Minibinder design against a gammaproteobacterial acyl carrier protein

Target, an acyl carrier protein from Gammaproteobacteria: MSTDTAMSASTSTGTSTDTPVSREAIFAQVRKILVELFEIDAGDIHPEARLYEDLDIDSIDAVDLVVELKQFTGRRVNPEDFKSVRSINDVVTAVERLMQR

Starting binder, 84 residues: SIYEALARYLLNGGISEEKLILILALGLKLMPAILYGEPERLTDEQLYRKVEAKFIKYKDDPKRKVEWVATALEMITVAIRSHQ

The site centres on the target helix running from Ser59 to Gln71, where hydrophobic Ile60, Val63, Val66 and Val67 lie among acidic Asp58, Asp61, Asp64 and Glu68. Target Tyr52 flanks it on one side, and Pro79, Phe82 and Lys83 on another. The starting binder covers the hydrophobic stretch mainly with its fourth helix and offers lysines and arginines to the acids.

All structures here are predicted, and the binding outcomes are computed from them rather than measured. Each design is made from the best design so far and compared with it, and its mutations are dropped unless described as carried forward.

Design 1. Consider arginine 49 to asparagine. The binder's predicted affinity is neither raised nor lowered. Neither side chain at this third-helix position keeps in touch with the target, so the positive charge seems to contribute little, even near an acidic site.

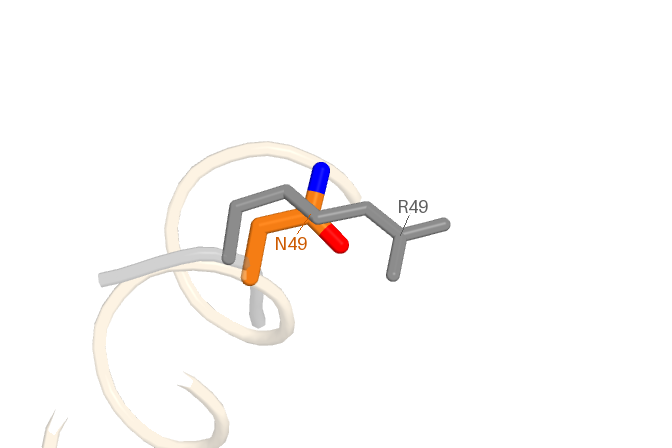
Arginine 49 to asparagine, with the old side chain gray and the new one orange; target residues, blue in these close-ups, are too distant to appear. Only one of the repeated predictions is pictured each time, with dashes for its possible hydrogen bonds; only those that persist from model to model count as bonds in the text.

Design 2. The variant with glutamate 67 to isoleucine and alanine 72 to glutamine is predicted to bind far worse. In the fourth helix, Glu67 rests against target Val67, which Ile67 only grazes. Gln72 meets target Val63 as the alanine does, but brings a larger, polar group to a hydrophobic surface. Binder Leu28 and Met75 lose contact with target Val63 and Ala62, respectively. Crowding at the centre is plausible, though either mutation could be responsible.

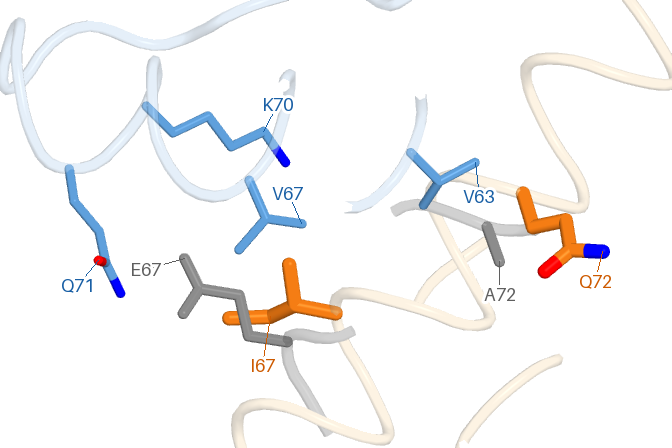
Glutamate 67 to isoleucine and alanine 72 to glutamine, with target Val63, Val67, Lys70 and Gln71.

Design 3. If serine 1 to glutamine and tyrosine 36 to alanine are made, binding is likely to be comparable. Gln1 lies more fully against target Arg76 than the serine does. Ala36, in the second helix, still touches target Tyr52 but cannot reach Arg86. The ring appears dispensable, unless the new terminal contact makes up for it.

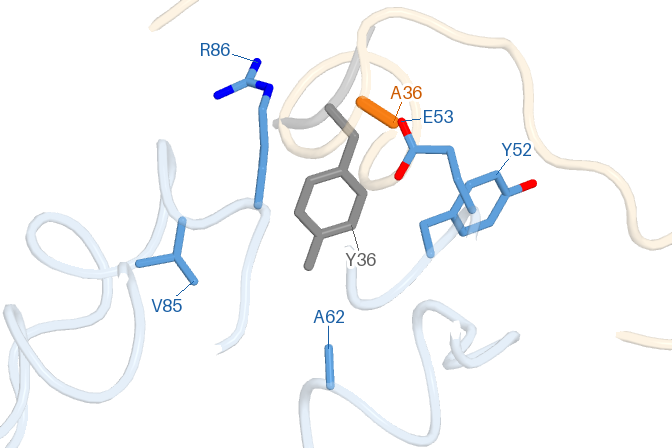
Tyrosine 36 to alanine, with target Tyr52, Glu53, Ala62, Val85 and Arg86.

Design 4. Under arginine 64 to glutamate, modelled binding is essentially unaffected. This fourth-helix arginine forms a salt bridge with target Glu68, whereas the glutamate merely brushes target Gln71. Tolerance of a charge reversal suggests that the bridge is worth little, as is common for ion pairs exposed to water.

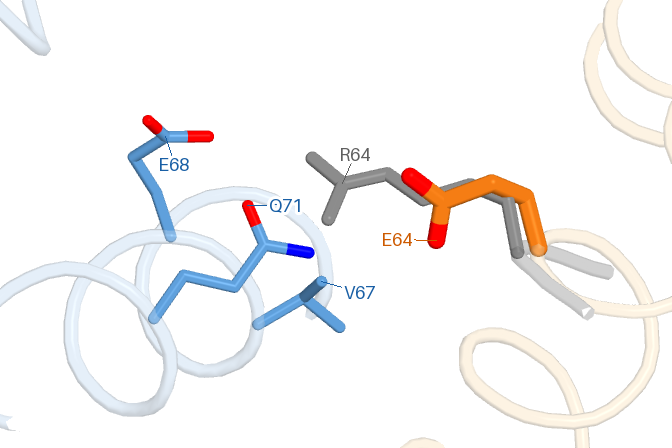
Arginine 64 to glutamate, with target Val67, Glu68 and Gln71.

Design 5. Consider arginine 64 to lysine. Predicted affinity stays about level. Lysine preserves both the positive charge and the salt bridge to target Glu68, so the chemistry hardly changes.

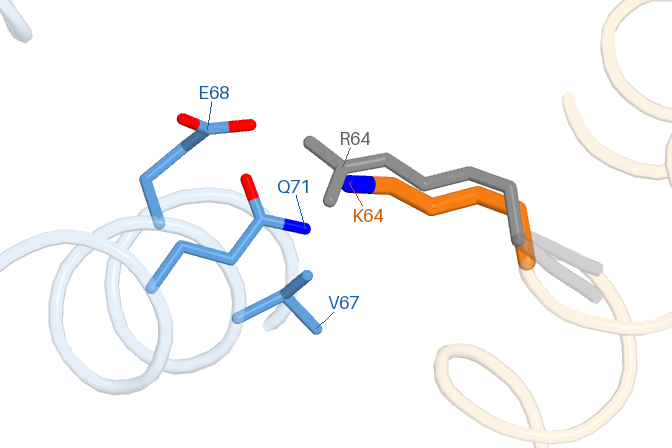
Arginine 64 to lysine, with target Val67, Glu68 and Gln71.

Design 6. The arginine 64 to phenylalanine variant is expected to bind about equally well. The ring gives up the bridge to target Glu68 and settles against target Val67. Basic, acidic and aromatic side chains thus all serve at this position.

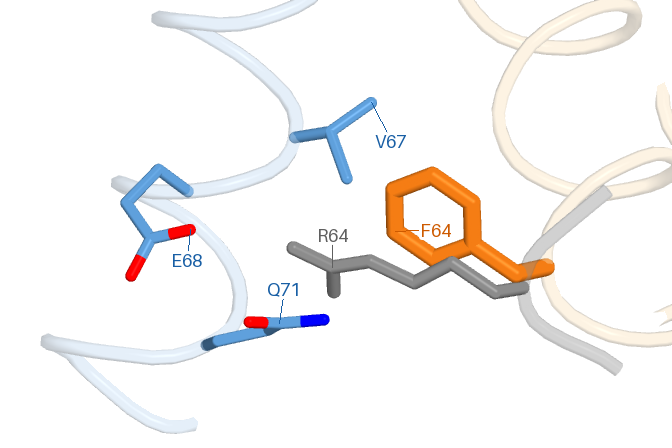
Arginine 64 to phenylalanine, with target Val67, Glu68 and Gln71.

Design 7. If alanine 72 to leucine and valine 78 to isoleucine are made, binding is likely to be poorer. Both fourth-helix positions keep their target partners, Val63 and Pro79 respectively, but with more bulk. Binder Leu28 comes away from target Val63, and binder Leu47 from Ile60, while new contacts form at target Ser59 and Val67. The larger side chains may shift the fit, but their effects cannot be separated.

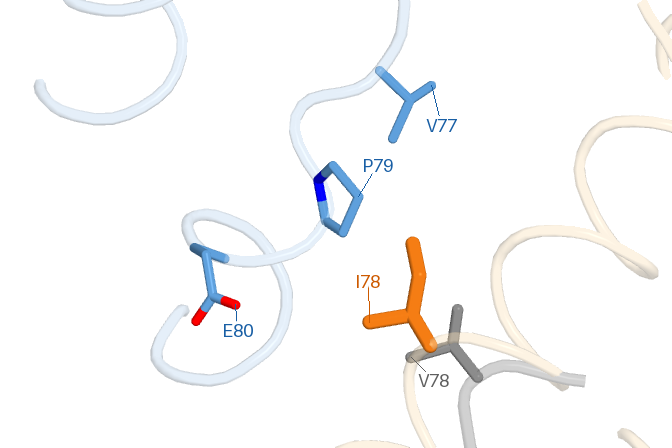
Valine 78 to isoleucine, with target Val77, Pro79 and Glu80.

Design 8. Under lysine 50 to alanine and arginine 64 to isoleucine, computed binding is about the same. Ala50, in the third helix, retains the lysine's contact with target Ile60 but not its salt bridge to Asp58. Ile64 loses the bridge to target Glu68 and only skims Gln71. Neither ion pair seems essential.

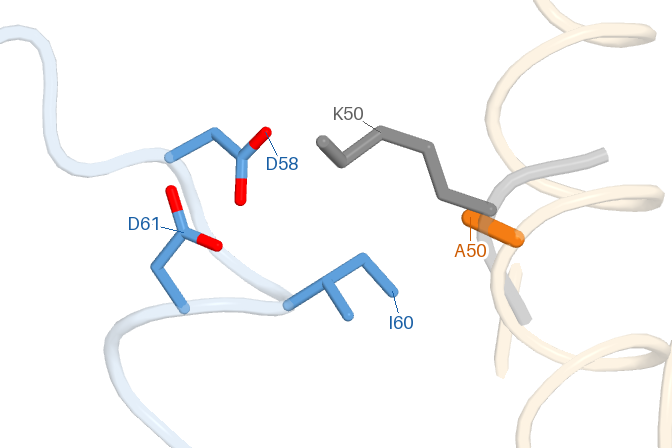
Lysine 50 to alanine, with target Asp58, Ile60 and Asp61.

Design 9. Consider tyrosine 3 to arginine. Predicted affinity shows no clear change. Neither residue at this first-helix position engages the target steadily, so the added charge finds no lasting partner.

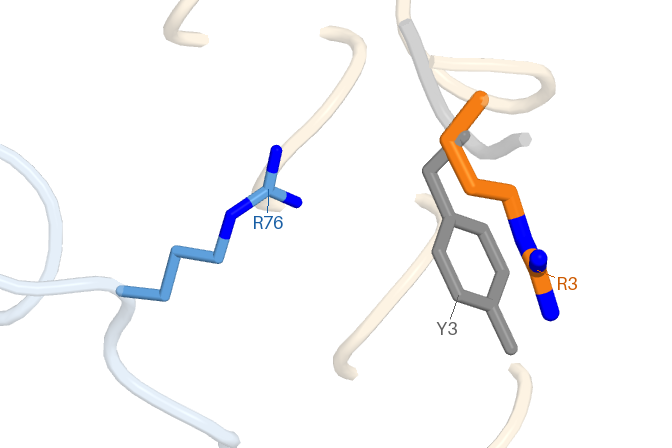
Tyrosine 3 to arginine, with target Arg76.

Design 10. The variant with tyrosine 36 to methionine and glutamate 40 to aspartate probably binds about equally well, by prediction. Met36 keeps the contact with target Tyr52 and loses Arg86, as alanine does. In the following loop, the shorter Asp40 gives up the glutamate's faint contacts with target Tyr52 and Ser59. Binder Ser82 gains a hydrogen bond to target Lys83, which may offset small losses.

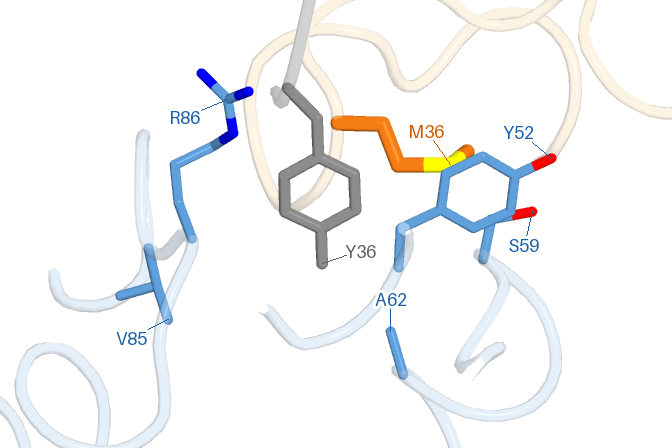
Tyrosine 36 to methionine, with target Tyr52, Ser59, Ala62, Val85 and Arg86.

Design 11. If proline 32 to methionine and alanine 72 to leucine are made, predicted binding is comparable. In the second helix, Met32 meets target Ser59 in place of the proline's partner, Tyr52. Leu72 stays against target Val63, from which binder Leu28 again withdraws. The pose shifts, adding salt bridges to target Asp61 and Asp64. Leucine at 72 can therefore be accommodated, at least alongside Met32.

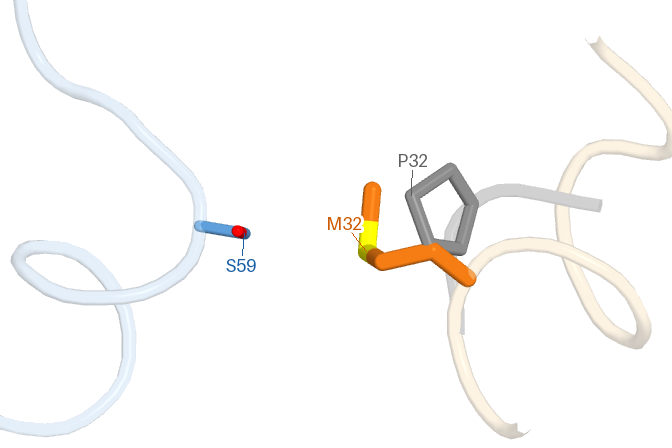
Proline 32 to methionine beside target Ser59, with the old binder laid onto the new pose.

Design 12. Under methionine 31 to valine, modelled binding is largely unchanged. The shorter second-helix side chain no longer reaches target Ser59. Binder Pro32 takes up that contact and binder Leu35 gains a backbone hydrogen bond with target Ser84, so the neighbours may compensate.

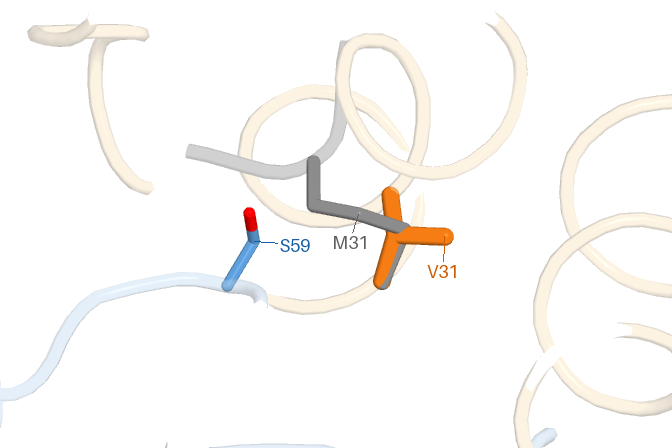
Methionine 31 to valine, with target Ser59.

Design 13. Consider proline 32 to phenylalanine and alanine 79 to phenylalanine. Predicted affinity is raised. Phe32 keeps the proline's contact with target Tyr52 and adds Ser59. In the fourth helix, Ala79 has no steady partner, whereas Phe79 lies against target Pro79, Phe82 and Lys83. Binder Glu40 now hydrogen-bonds to target Ser59, as binder Leu28 ceases to, and binder Glu38 leaves the like-charged target Glu53. The rings plausibly cover more surface on both flanks, though neither can be credited alone. Both are carried forward.

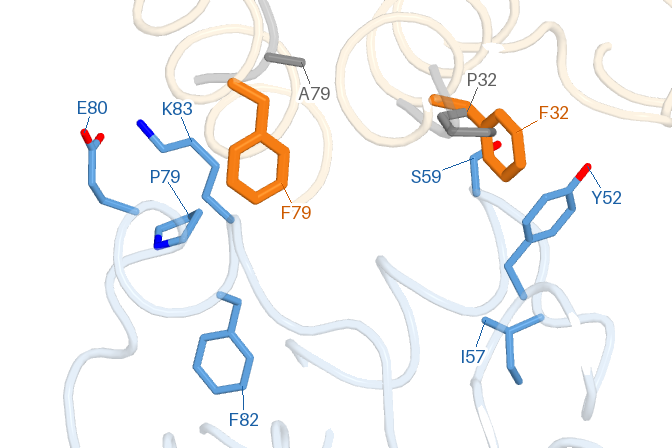
Proline 32 to phenylalanine and alanine 79 to phenylalanine, with target Tyr52, Ile57, Ser59, Pro79, Glu80, Phe82 and Lys83.

Design 14. The variant with lysine 50 to glutamine and glutamate 67 to isoleucine is predicted to bind worse. Gln50 still touches target Ile60 but loses Asp58, salt bridge included. Ile67 stays against target Val67 but cannot make the glutamate's hydrogen bond to Gln71. Since Ala50 is tolerated earlier and both designs containing Ile67 fall back, isoleucine is the likelier cause, although it is never tested alone.

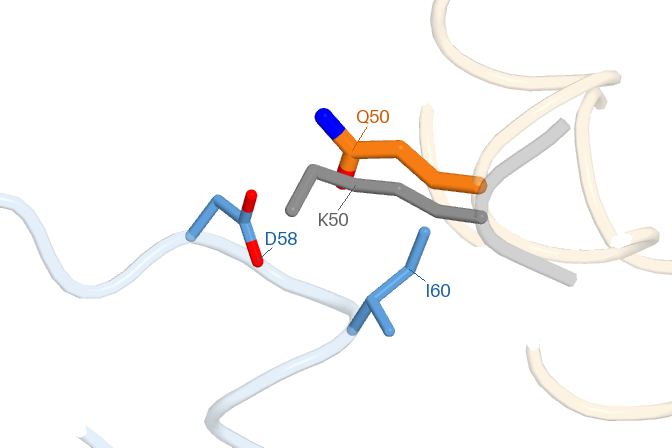
Lysine 50 to glutamine, with target Asp58 and Ile60.

Design 15. If leucine 47 to alanine is made, binding is likely to be better. This third-helix position makes only glancing contact, with target Ser59 as leucine and Ile60 as alanine, so direct contacts do not explain the gain. Removing bulk may let the neighbours settle. Binder Lys50 adds a salt bridge to target Asp61, Arg41 makes a backbone hydrogen bond to target Tyr52, and Glu40 leaves the like-charged target Asp58 and lies against Tyr52. Ala47 is carried forward.

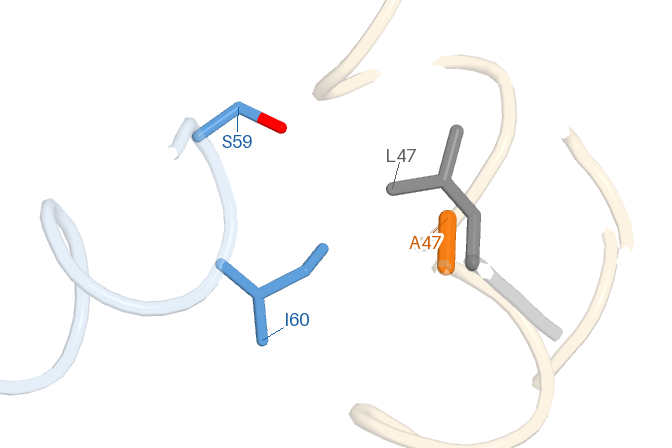
Leucine 47 to alanine, with target Ser59 and Ile60.

Design 16. Under phenylalanine 79 to asparagine and serine 82 to arginine, computed binding is about unchanged. Asn79 loses target Phe82 and only grazes Pro79 and Lys83. Arg82, also in the fourth helix, brushes target Lys83 much as the serine does. Losing the ring at so little cost hints that Phe32 matters more in design 13, though the accompanying mutations leave this uncertain.

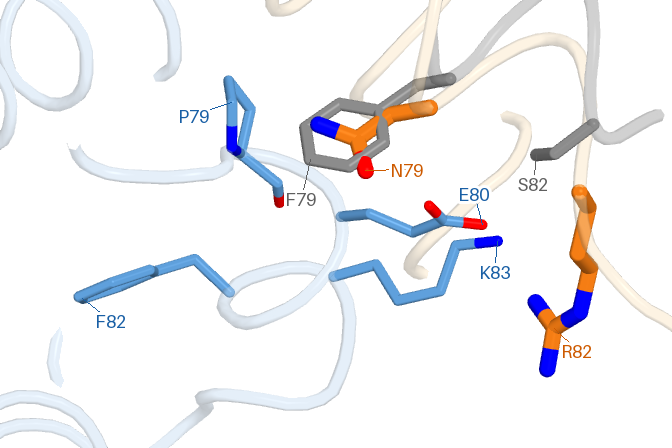
Phenylalanine 79 to asparagine and serine 82 to arginine, with target Pro79, Glu80, Phe82 and Lys83.

Design 17. Consider leucine 30 to isoleucine. Predicted affinity moves neither up nor down. The exchange preserves size and hydrophobicity at a second-helix position where neither residue has a steady target partner.

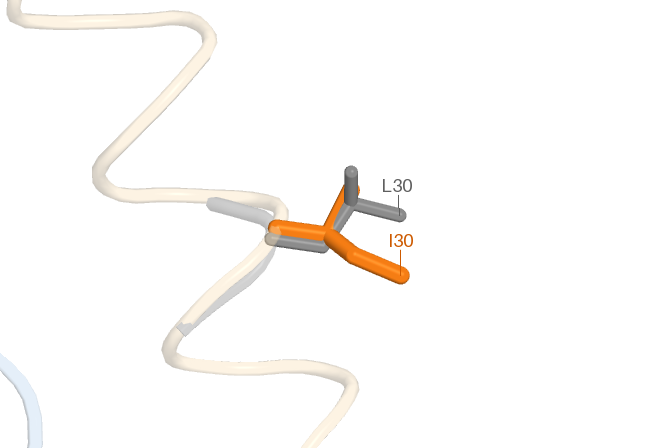
Leucine 30 to isoleucine, with no target residue near enough to be drawn.

Design 18. The phenylalanine 79 to tyrosine variant is expected to bind about equally well. The ring stays against target Pro79 and Lys83 and gains a hydrogen bond to the Pro79 backbone, but loses Phe82. Binder Glu74 also loses a salt bridge to target Arg76. Together with the asparagine result, this suggests a permissive position.

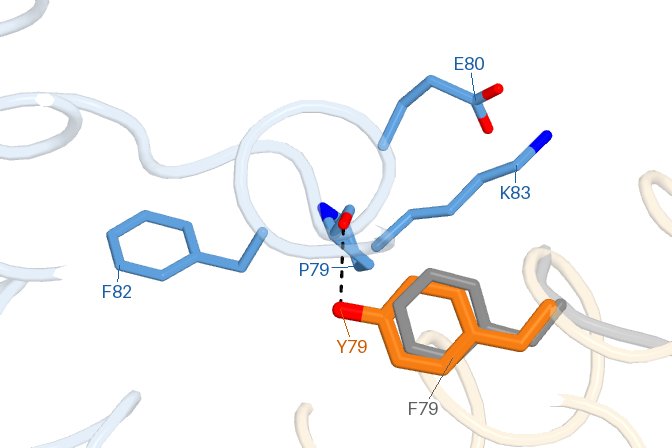
Phenylalanine 79 to tyrosine, with target Pro79, Glu80, Phe82 and Lys83.

The best design overall is design 15, carrying Phe32, Ala47 and Phe79. It is predicted to bind far better than the starting binder, and its interface is modelled with confidence.

Final binder: SIYEALARYLLNGGISEEKLILILALGLKLMFAILYGEPERLTDEQAYRKVEAKFIKYKDDPKRKVEWVATALEMITVFIRSHQ

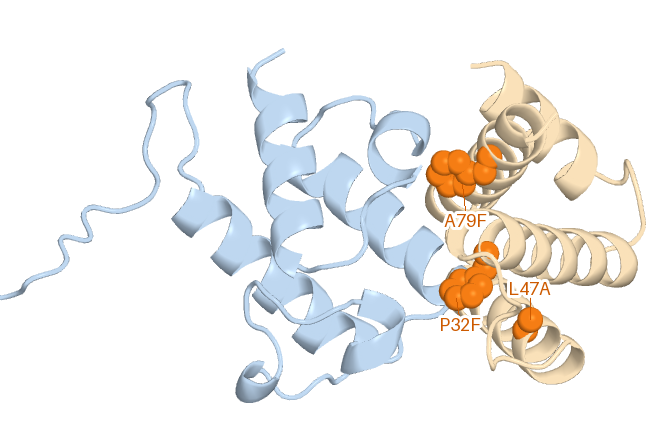
The final complex, with the target pale blue, the binder pale orange and the side chains that differ from the start as orange spheres.

The predictions favor a close, largely hydrophobic fit over target Ile60, Val63 and Val66. Binder Leu28, Trp68, Thr71 and Met75 supply it, with Trp68 and Thr71 also hydrogen-bonding to target Asp64 and Lys70. These positions are never mutated, so their importance is inferred from the structures alone.

Around that centre, the predictions favor an aromatic ring at binder position 32 against target Tyr52, introduced together with one at 79, and a small side chain at 47. Binder Glu40 provides hydrogen bonds to target Ser59, while basic Arg41, Lys50 and Lys54 pair with the target's aspartates. Binder positions 36, 64 and 79 accept varied chemistry, and the salt bridge to target Glu68 appears optional.

Glu67, which can both touch target Val67 and hydrogen-bond to Gln71, looks worth keeping, and isoleucine there is best avoided. Enlarging Ala72 or Val78 brings no predicted gain and sometimes accompanies a loss, though the evidence for all three positions comes from paired mutations.